Biochemist: An arginine lies among lysines and phenylalanines at this site on 2-dehydro-3-deoxy-phosphogluconate aldolase from a Clostridiaceae bacterium.

The target is: MYQLLEGHGVIPVIKFSDVSEALPLADALSAGGINVMEITFRSDAAYGAIKKVAAEKPDILVGAGTVVNVAQLEQAIDAGAKFVVSPGFDPEIVETGLKAGLIMLPGVITPSEIMAAMKLGLTILKYFPASVFGGLKAIKTYASVFGNVKFMPTGGVSAANLAEFLAVPNIQACGGSWMCSGEMIKEQKWDEITKLSAEATAIYQSVRG

The starting minibinder, our first template, is: MKEKFLSLFTPEQKEANGDFFAKLLNEEELDDDEEEMVYSFGERFAKRGGFPNPEFTEENFGKFTYEEILAVLRKALQ

Predicted structure:
Amino acid sequence: MYQLLEGHGVIPVIKFSDVSEALPLADALSAGGINVMEITFRSDAAYGAIKKVAAEKPDILVGAGTVVNVAQLEQAIDAGAKFVVSPGFDPEIVETGLKAGLIMLPGVITPSEIMAAMKLGLTILKYFPASVFGGLKAIKTYASVFGNVKFMPTGGVSAANLAEFLAVPNIQACGGSWMCSGEMIKEQKWDEITKLSAEATAIYQSVRG
Amino acid sequence: MKEKFLSLFTPEQKEANGDFFAKLLNEEELDDDEEEMVYSFGERFAKRGGFPNPEFTEENFGKFTYEEILAVLRKALQ
Repeated sequence: MYQLLEGHGVIPVIKFSDVSEALPLADALSAGGINVMEITFRSDAAYGAIKKVAAEKPDILVGAGTVVNVAQLEQAIDAGAKFVVSPGFDPEIVETGLKAGLIMLPGVITPSEIMAAMKLGLTILKYFPASVFGGLKAIKTYASVFGNVKFMPTGGVSAANLAEFLAVPNIQACGGSWMCSGEMIKEQKWDEITKLSAEATAIYQSVRG
Repeated sequence: MKEKFLSLFTPEQKEANGDFFAKLLNEEELDDDEEEMVYSFGERFAKRGGFPNPEFTEENFGKFTYEEILAVLRKALQ
């Protein structure tokens, strides 16, 4: 189920203002060693951007983020997304995506939410917003209770704490936007994005490598 | 409304989210993580019910725009 996620330890969470930003960002991230993109439905550019990356950058694992309804999920499927991330847990969205063959990564915080996701067969879950819900302390506590579950913390992760997160065995990957902020994308700071991506890649390789 | 929204959080979590709540009340610009938090907290609040907008429910949450969800959260904190 999760084979495509192997080797992707840092997942950029991206908001595009315009579809034309998609390929230059993909190139900048890839030049820094990041070949995965979570393109969020926080703007009207999401569908077109996912479709363009899926069609033109086949070496990039492209997925959709901020999927909060079935209509957005259907757009993500049609655009060619390989994984779908939601800010919370909705069984209808998860079941629909699983039937379509997608990797589903719902956001969870509480044991009840984790158990509900496990009931649908999920063992990799987004932990969001991580830093304001106990961060690493909470995730480490969950390792002793949910031994088969790995987490993808997002929210409050940056280059400053990435190594600390990735050192925890039940963390699959970390999500974040520090290497791909909306401002940097809009201002076309591709060299800065590549530099931040390469820094994140180096940290990942030093801890997991 | 406020009490119902804040019941989503332990006292420790309320303190940890204090800066975010202040940004909502002051209508300050939100960063990428904070925009995602609007969706996350909005969805959890919609599941609780008990606010003035009868349309803001678990069933209808996916029909709300970011700006509409943001307005609900700001009102809930006032």

Structural biologist: Structures and binding effects here are all computed, with none tested experimentally. Each round alters the template, the best design so far. Swapped positions are the binder's, and the partners they touch are the target's.

Biochemist: Round one swaps D to F at position 33, E to R at 36 and G to Q at 62. D33 touches target G155 and G156, E36 salt-bridges R42, and G62 hydrogen-bonds N69. Binding up, down or flat?

Structural biologist: Far down, by prediction, with no reliable placement. Arginine facing target R42 may be repelled.

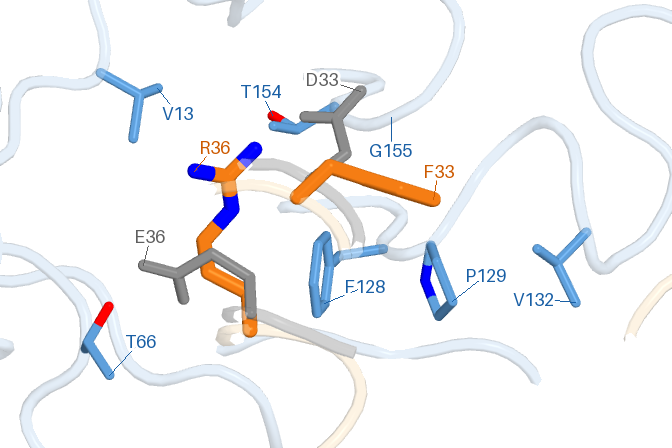
E to R at 36 and D to F at 33 near target T66, F128 and G155, with old side chains gray, new ones orange and target residues blue. Throughout, dashed lines are the polar contacts of just the one model drawn; the description keeps to bonds found in a majority of the models.

Biochemist: Next come D to S at 33, E to R at 35 and F to M at 61. E35 pairs with target K15 and R42, while F61 touches V68. Does it bind more or less avidly?

Structural biologist: Much less, the prediction suggests. Its position is uncertain, plausibly because another charge reversal confronts basic residues.

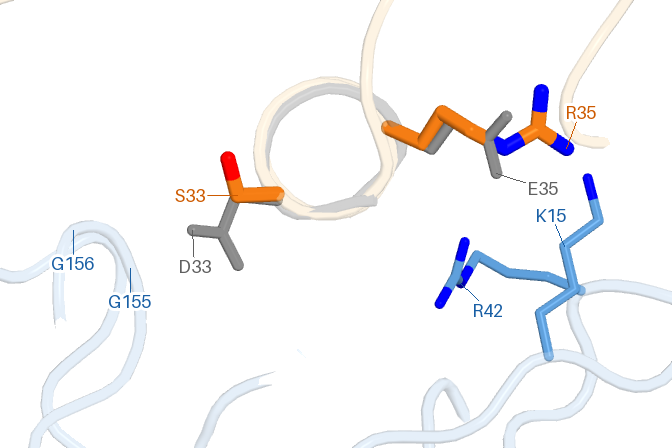
D to S at 33 and E to R at 35, overlaid on the template's pose, near target K15, R42 and G156.

Biochemist: Take D to Q at 32 and Y to H at 39. D32 salt-bridges target R42, and Y39 lies against R42, T66 and P87. The effect?

Structural biologist: Negative, strongly, as modelled. No convincing complex forms, perhaps because both swaps disturb contacts around R42.

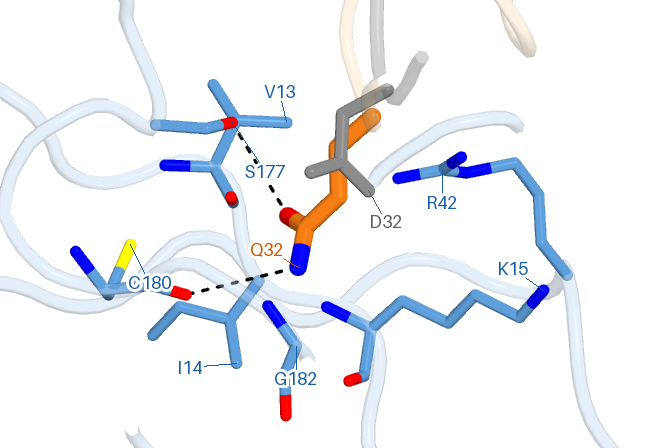
D to Q at 32 near target K15, R42 and S177.

Biochemist: Is R to A at 44 with G to S at 62 a gain-of-binding variant? R44 pairs with target E113, and G62's backbone bonds to N69.

Structural biologist: No, predicted binding falls steeply, and docking is unresolved. Losing the salt bridge probably contributes.

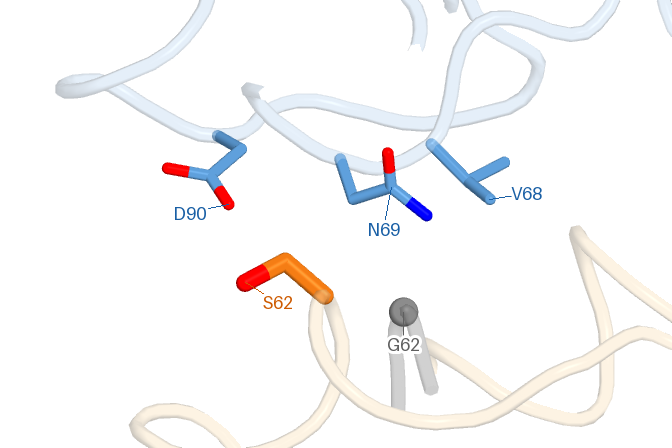
G to S at 62 near target V68 and N69.

Biochemist: Give me a verdict on F to Y at 41, E to F at 43 and K to E at 75. F41 touches target P129 and F133, E43 sits near D90, and K75 has no lasting partner.

Structural biologist: Improvement, as computed, and this becomes the template. Y41 keeps those contacts, E75 stays unengaged, and F43 rests on target G88, F89 and D90. Replacing acid-acid repulsion with packing likely helps, though no swap is isolated.

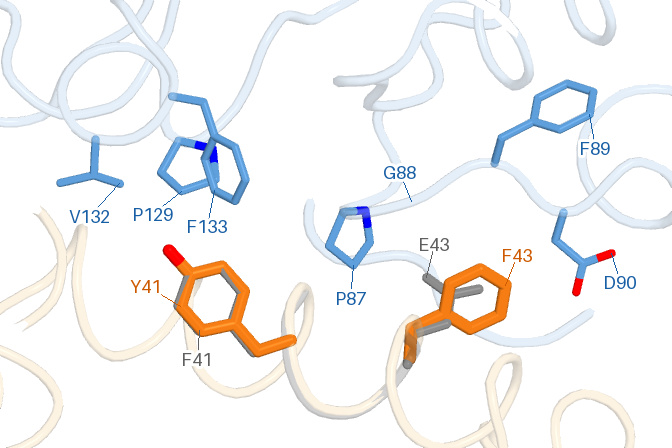
E to F at 43 and F to Y at 41 near target F89, D90 and F133.

Biochemist: Suppose we swap D to Y at 32, beside target R42, and M to F at 37, against F128 and P129. An upgrade?

Structural biologist: No, a large predicted downgrade. F37 keeps its partners, while Y32 touches K15 and holds R42 only by a backbone hydrogen bond. Binder D33 loses target G156, so added bulk may shift the helix.

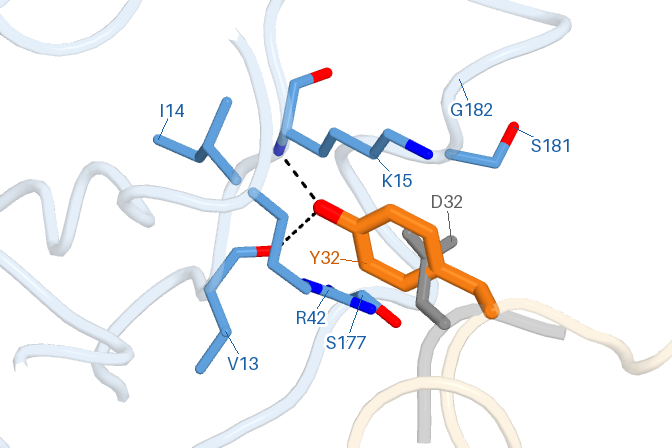
D to Y at 32 near target K15 and R42.

Biochemist: Now Q to F at 13, which touches target F133, and E to W at 35, the partner of K15 and R42. Up, down or flat?

Structural biologist: Sharply down in the model, without a dependable pose. Tryptophan cannot replace those salt bridges, a likely cost.

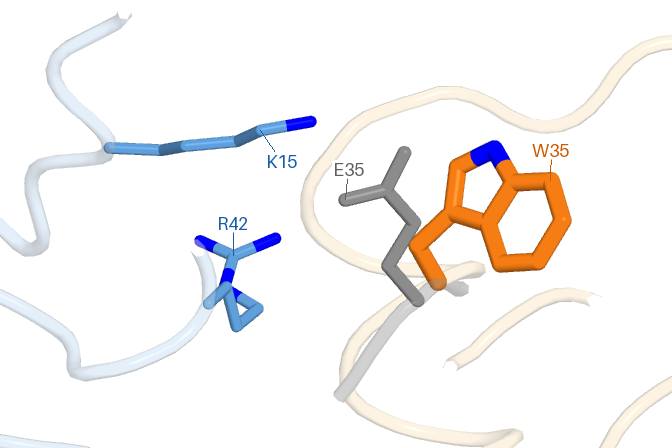
E to W at 35 near target K15 and R42.

Biochemist: Then D to I at 32 and Y to D at 39, both neighbors of target R42, with Y to W at 41, on P129 and F133. More avid or less?

Structural biologist: Far less is expected. With no trustworthy arrangement, contacts cannot say which swap matters.

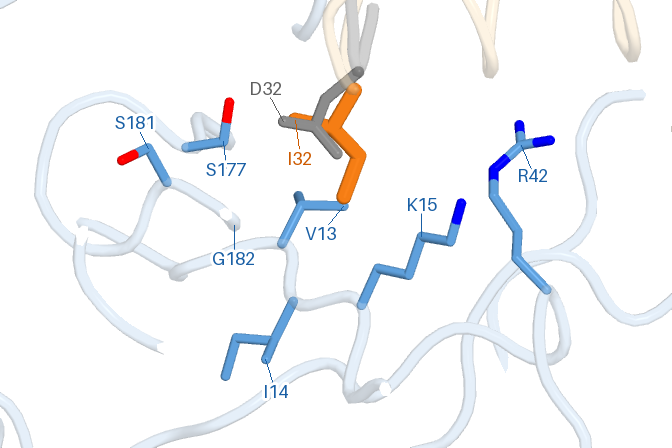
D to I at 32 near target K15, R42 and S177.

Biochemist: What's the effect of D to T at 33, E to Y at 36 and Y to V at 41? Their partners include target G156, R42 and F133, respectively.

Structural biologist: Heavily negative, by prediction. T33 and V41 disengage, and Y36 trades the R42 salt bridge for contacts with target V13 and E38. Lost charge pairing and ring packing probably both hurt.

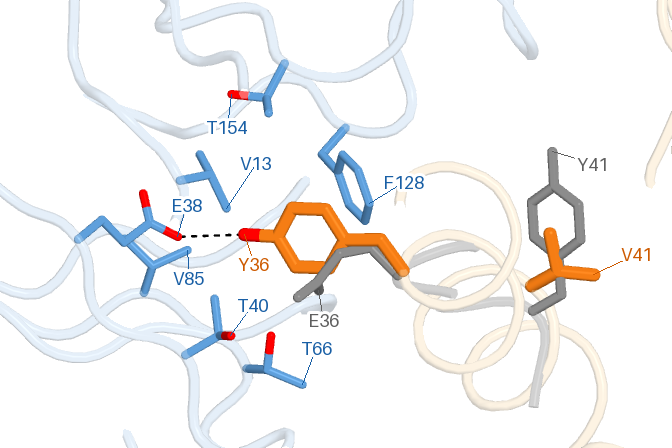
E to Y at 36 and Y to V at 41, with target V13, E38 and F128.

Biochemist: Do Q to R at 13, A to G at 16 and S to T at 40 gain binding? The originals touch target F133, V132 and F128, in that order.

Structural biologist: No, they lose predicted binding. R13 keeps F133 and T40 adds a hydrogen bond to P87's backbone, but G16 only grazes V132. Glycine may sacrifice packing and helix stability.

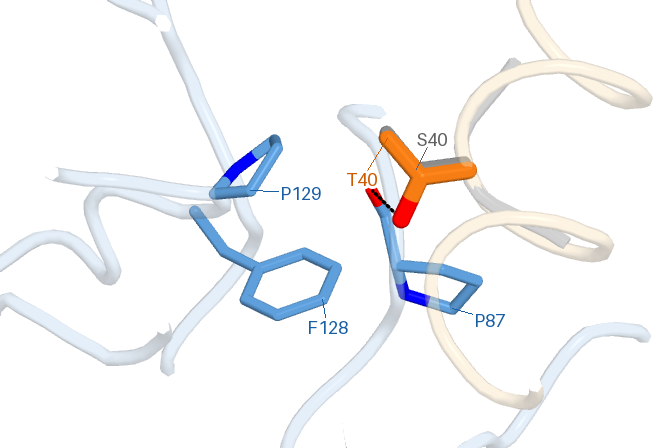
S to T at 40 near target P87 and F128.

Biochemist: Sum up D to E at 32, Y to L at 39 and Y to F at 41. The first two contact target R42, the third P129 and F133.

Structural biologist: Decline, a large computed one. E32 bonds to G182's backbone, F41 keeps its partners, and L39 retains only P87. Leucine probably covers too little of the surface that tyrosine spans.

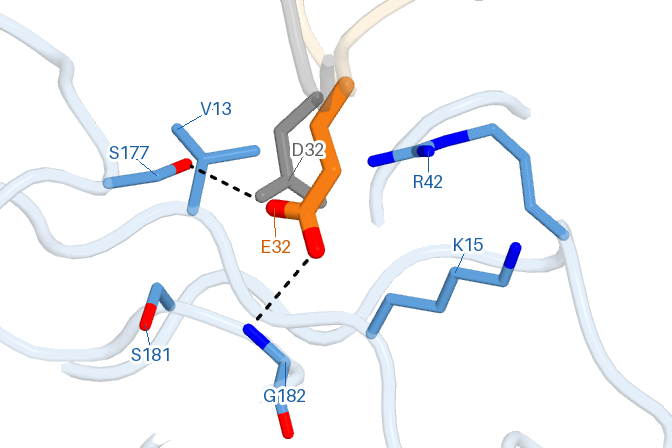
D to E at 32 near target R42 and G182.

Biochemist: Would Q to Y at 13, on target F133, and E to D at 35, bridging K15 and R42, be an upgrade?

Structural biologist: No, a modelled downgrade. Y13 adds a hydrogen bond to F133's backbone, but D35 holds only R42, seemingly too short to reach K15 as well.

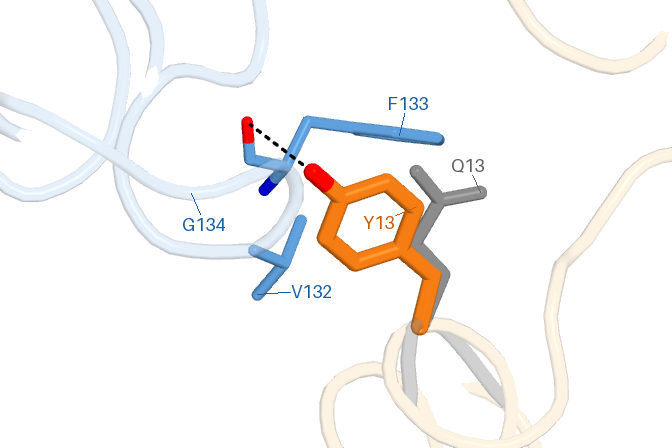
Q to Y at 13 near target V132 and F133.

Biochemist: Consider D to E at 33, which bonds to target G156's backbone, and S to A at 40, against F128. Up, down or flat?

Structural biologist: Up, by prediction, giving a new template. Both contacts persist, and E33 also lies against G155. Longer reach may help, as may a small, helix-favoring methyl beside F128's ring.

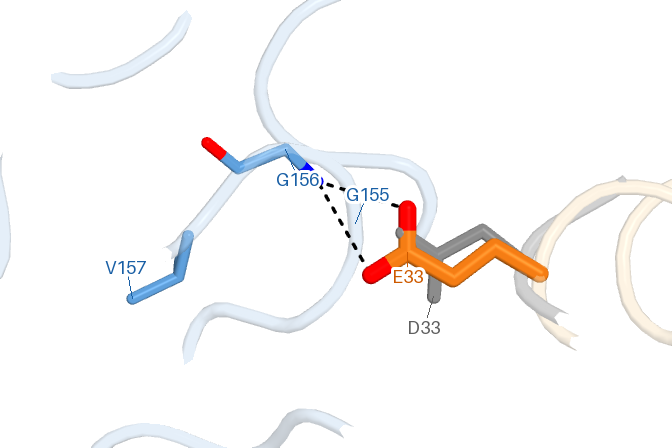
D to E at 33 near target G155 and G156.

Biochemist: Next are D to E at 32, R to I at 48 and T to S at 65. D32 now engages target R42 and G182, and the others lack stable partners. More avid or less?

Structural biologist: More avid, as modelled, so all three enter the template. E32 keeps G182 but loses the salt bridge, while I48 and S65 remain unengaged. The contacts don't explain this gain.

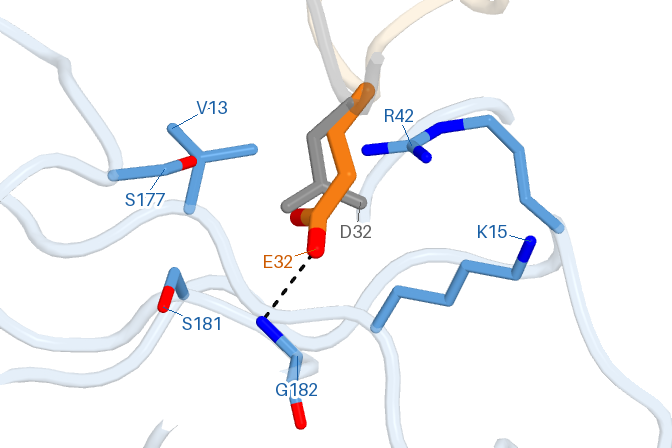
D to E at 32 beside target R42, S181 and G182.

Biochemist: And the effect of E to K at 32, A to E at 40 and R to K at 44? They meet target G182, F128 and E113, respectively.

Structural biologist: Very negative in the prediction, with no settled placement. Lysine near basic residues and a carboxylate against F128 both look unfavorable.

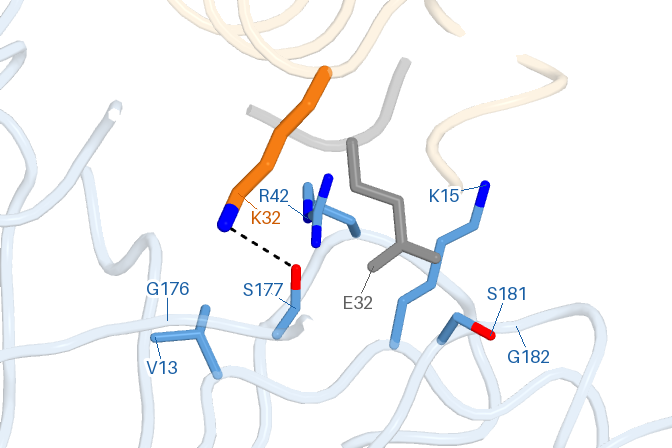
E to K at 32 near target K15, R42 and G182.

Biochemist: Is there a gain from Q to K at 13, N to Q at 17 and E to Q at 36? Q13 touches target F133, N17 touches V132, and E36 now salt-bridges R42 and K126 and hydrogen-bonds T66.

Structural biologist: No, a large predicted loss. K13 and Q17 keep their partners, but Q36 loses those polar bonds. Its size hardly changes, which suggests the charge matters.

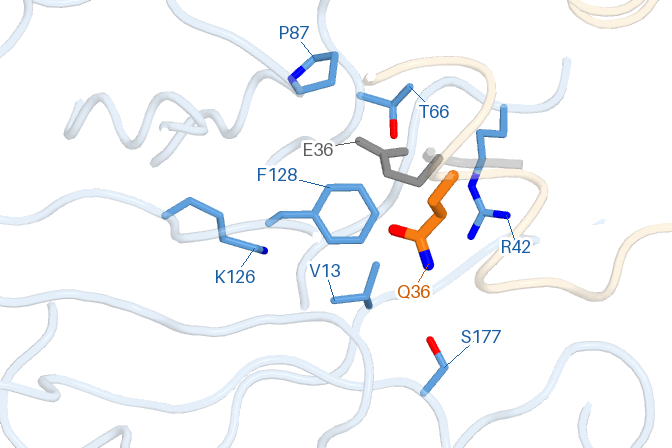
E to Q at 36 near target R42, T66 and K126.

Biochemist: A verdict on E to D at 32, R to A at 44 and G to Y at 62? Their partners are target G182, E113 and N69.

Structural biologist: Decline, and a steep one as computed. D32 regains R42 and Y62 leans on N69, but the E113 salt bridge and the backbone bond to N69 vanish. Either loss could be responsible.

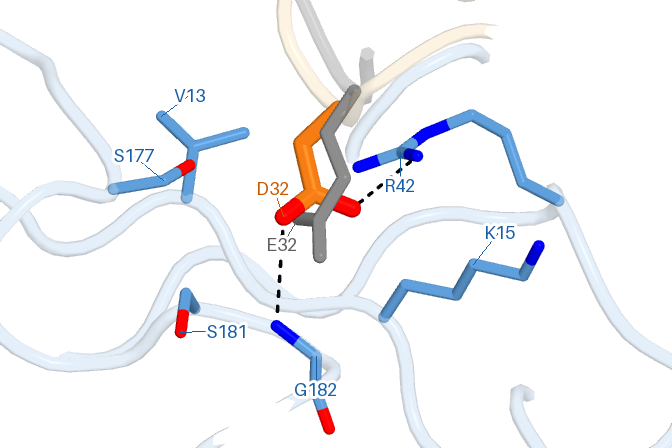
E to D at 32 near target R42 and G182.

Biochemist: Which design comes out best?

Structural biologist: The template from round fourteen, predicted to bind far better than the start. It carries E32, E33, A40, Y41, F43, I48, S65 and E75.

Its sequence is: MKEKFLSLFTPEQKEANGDFFAKLLNEEELDEEEEEMVYAYGFRFAKIGGFPNPEFTEENFGKFSYEEILAVLREALQ

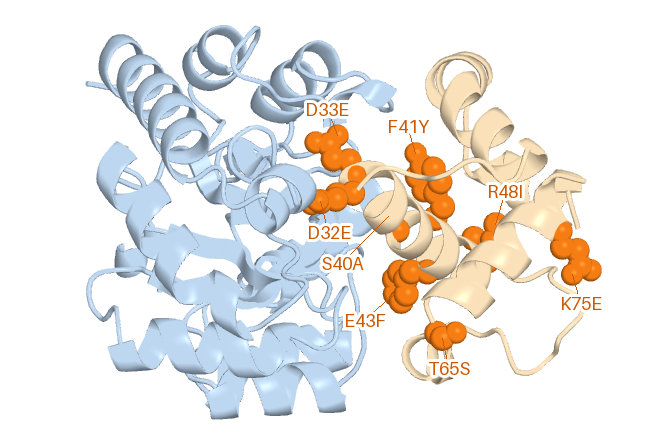
The final complex, with the target pale blue, the binder pale orange and side chains that differ from the start as orange spheres.

Biochemist: So what does this target want?

Structural biologist: The predictions favor one main helix with an acidic beginning: glutamate at 35 and 36 for target K15, R42 and K126, and at 32 and 33 for the backbone of G182 and G156. Further along, they favor M37 and a small residue at 40 against target F128, rings at 39, 41 and 43 on P87, F133 and F89, and arginine at 44 opposite E113. On the flanks, binder F9, Q13, A16 and N17 cover target V132 and F133, while binder F61 and G62 meet V68 and N69.

They disfavor basic or bulky replacements for those acids, an acid facing target D90, and trimming binder positions 16, 39, 41 or 44. Because the swaps come in groups, each preference remains an inference.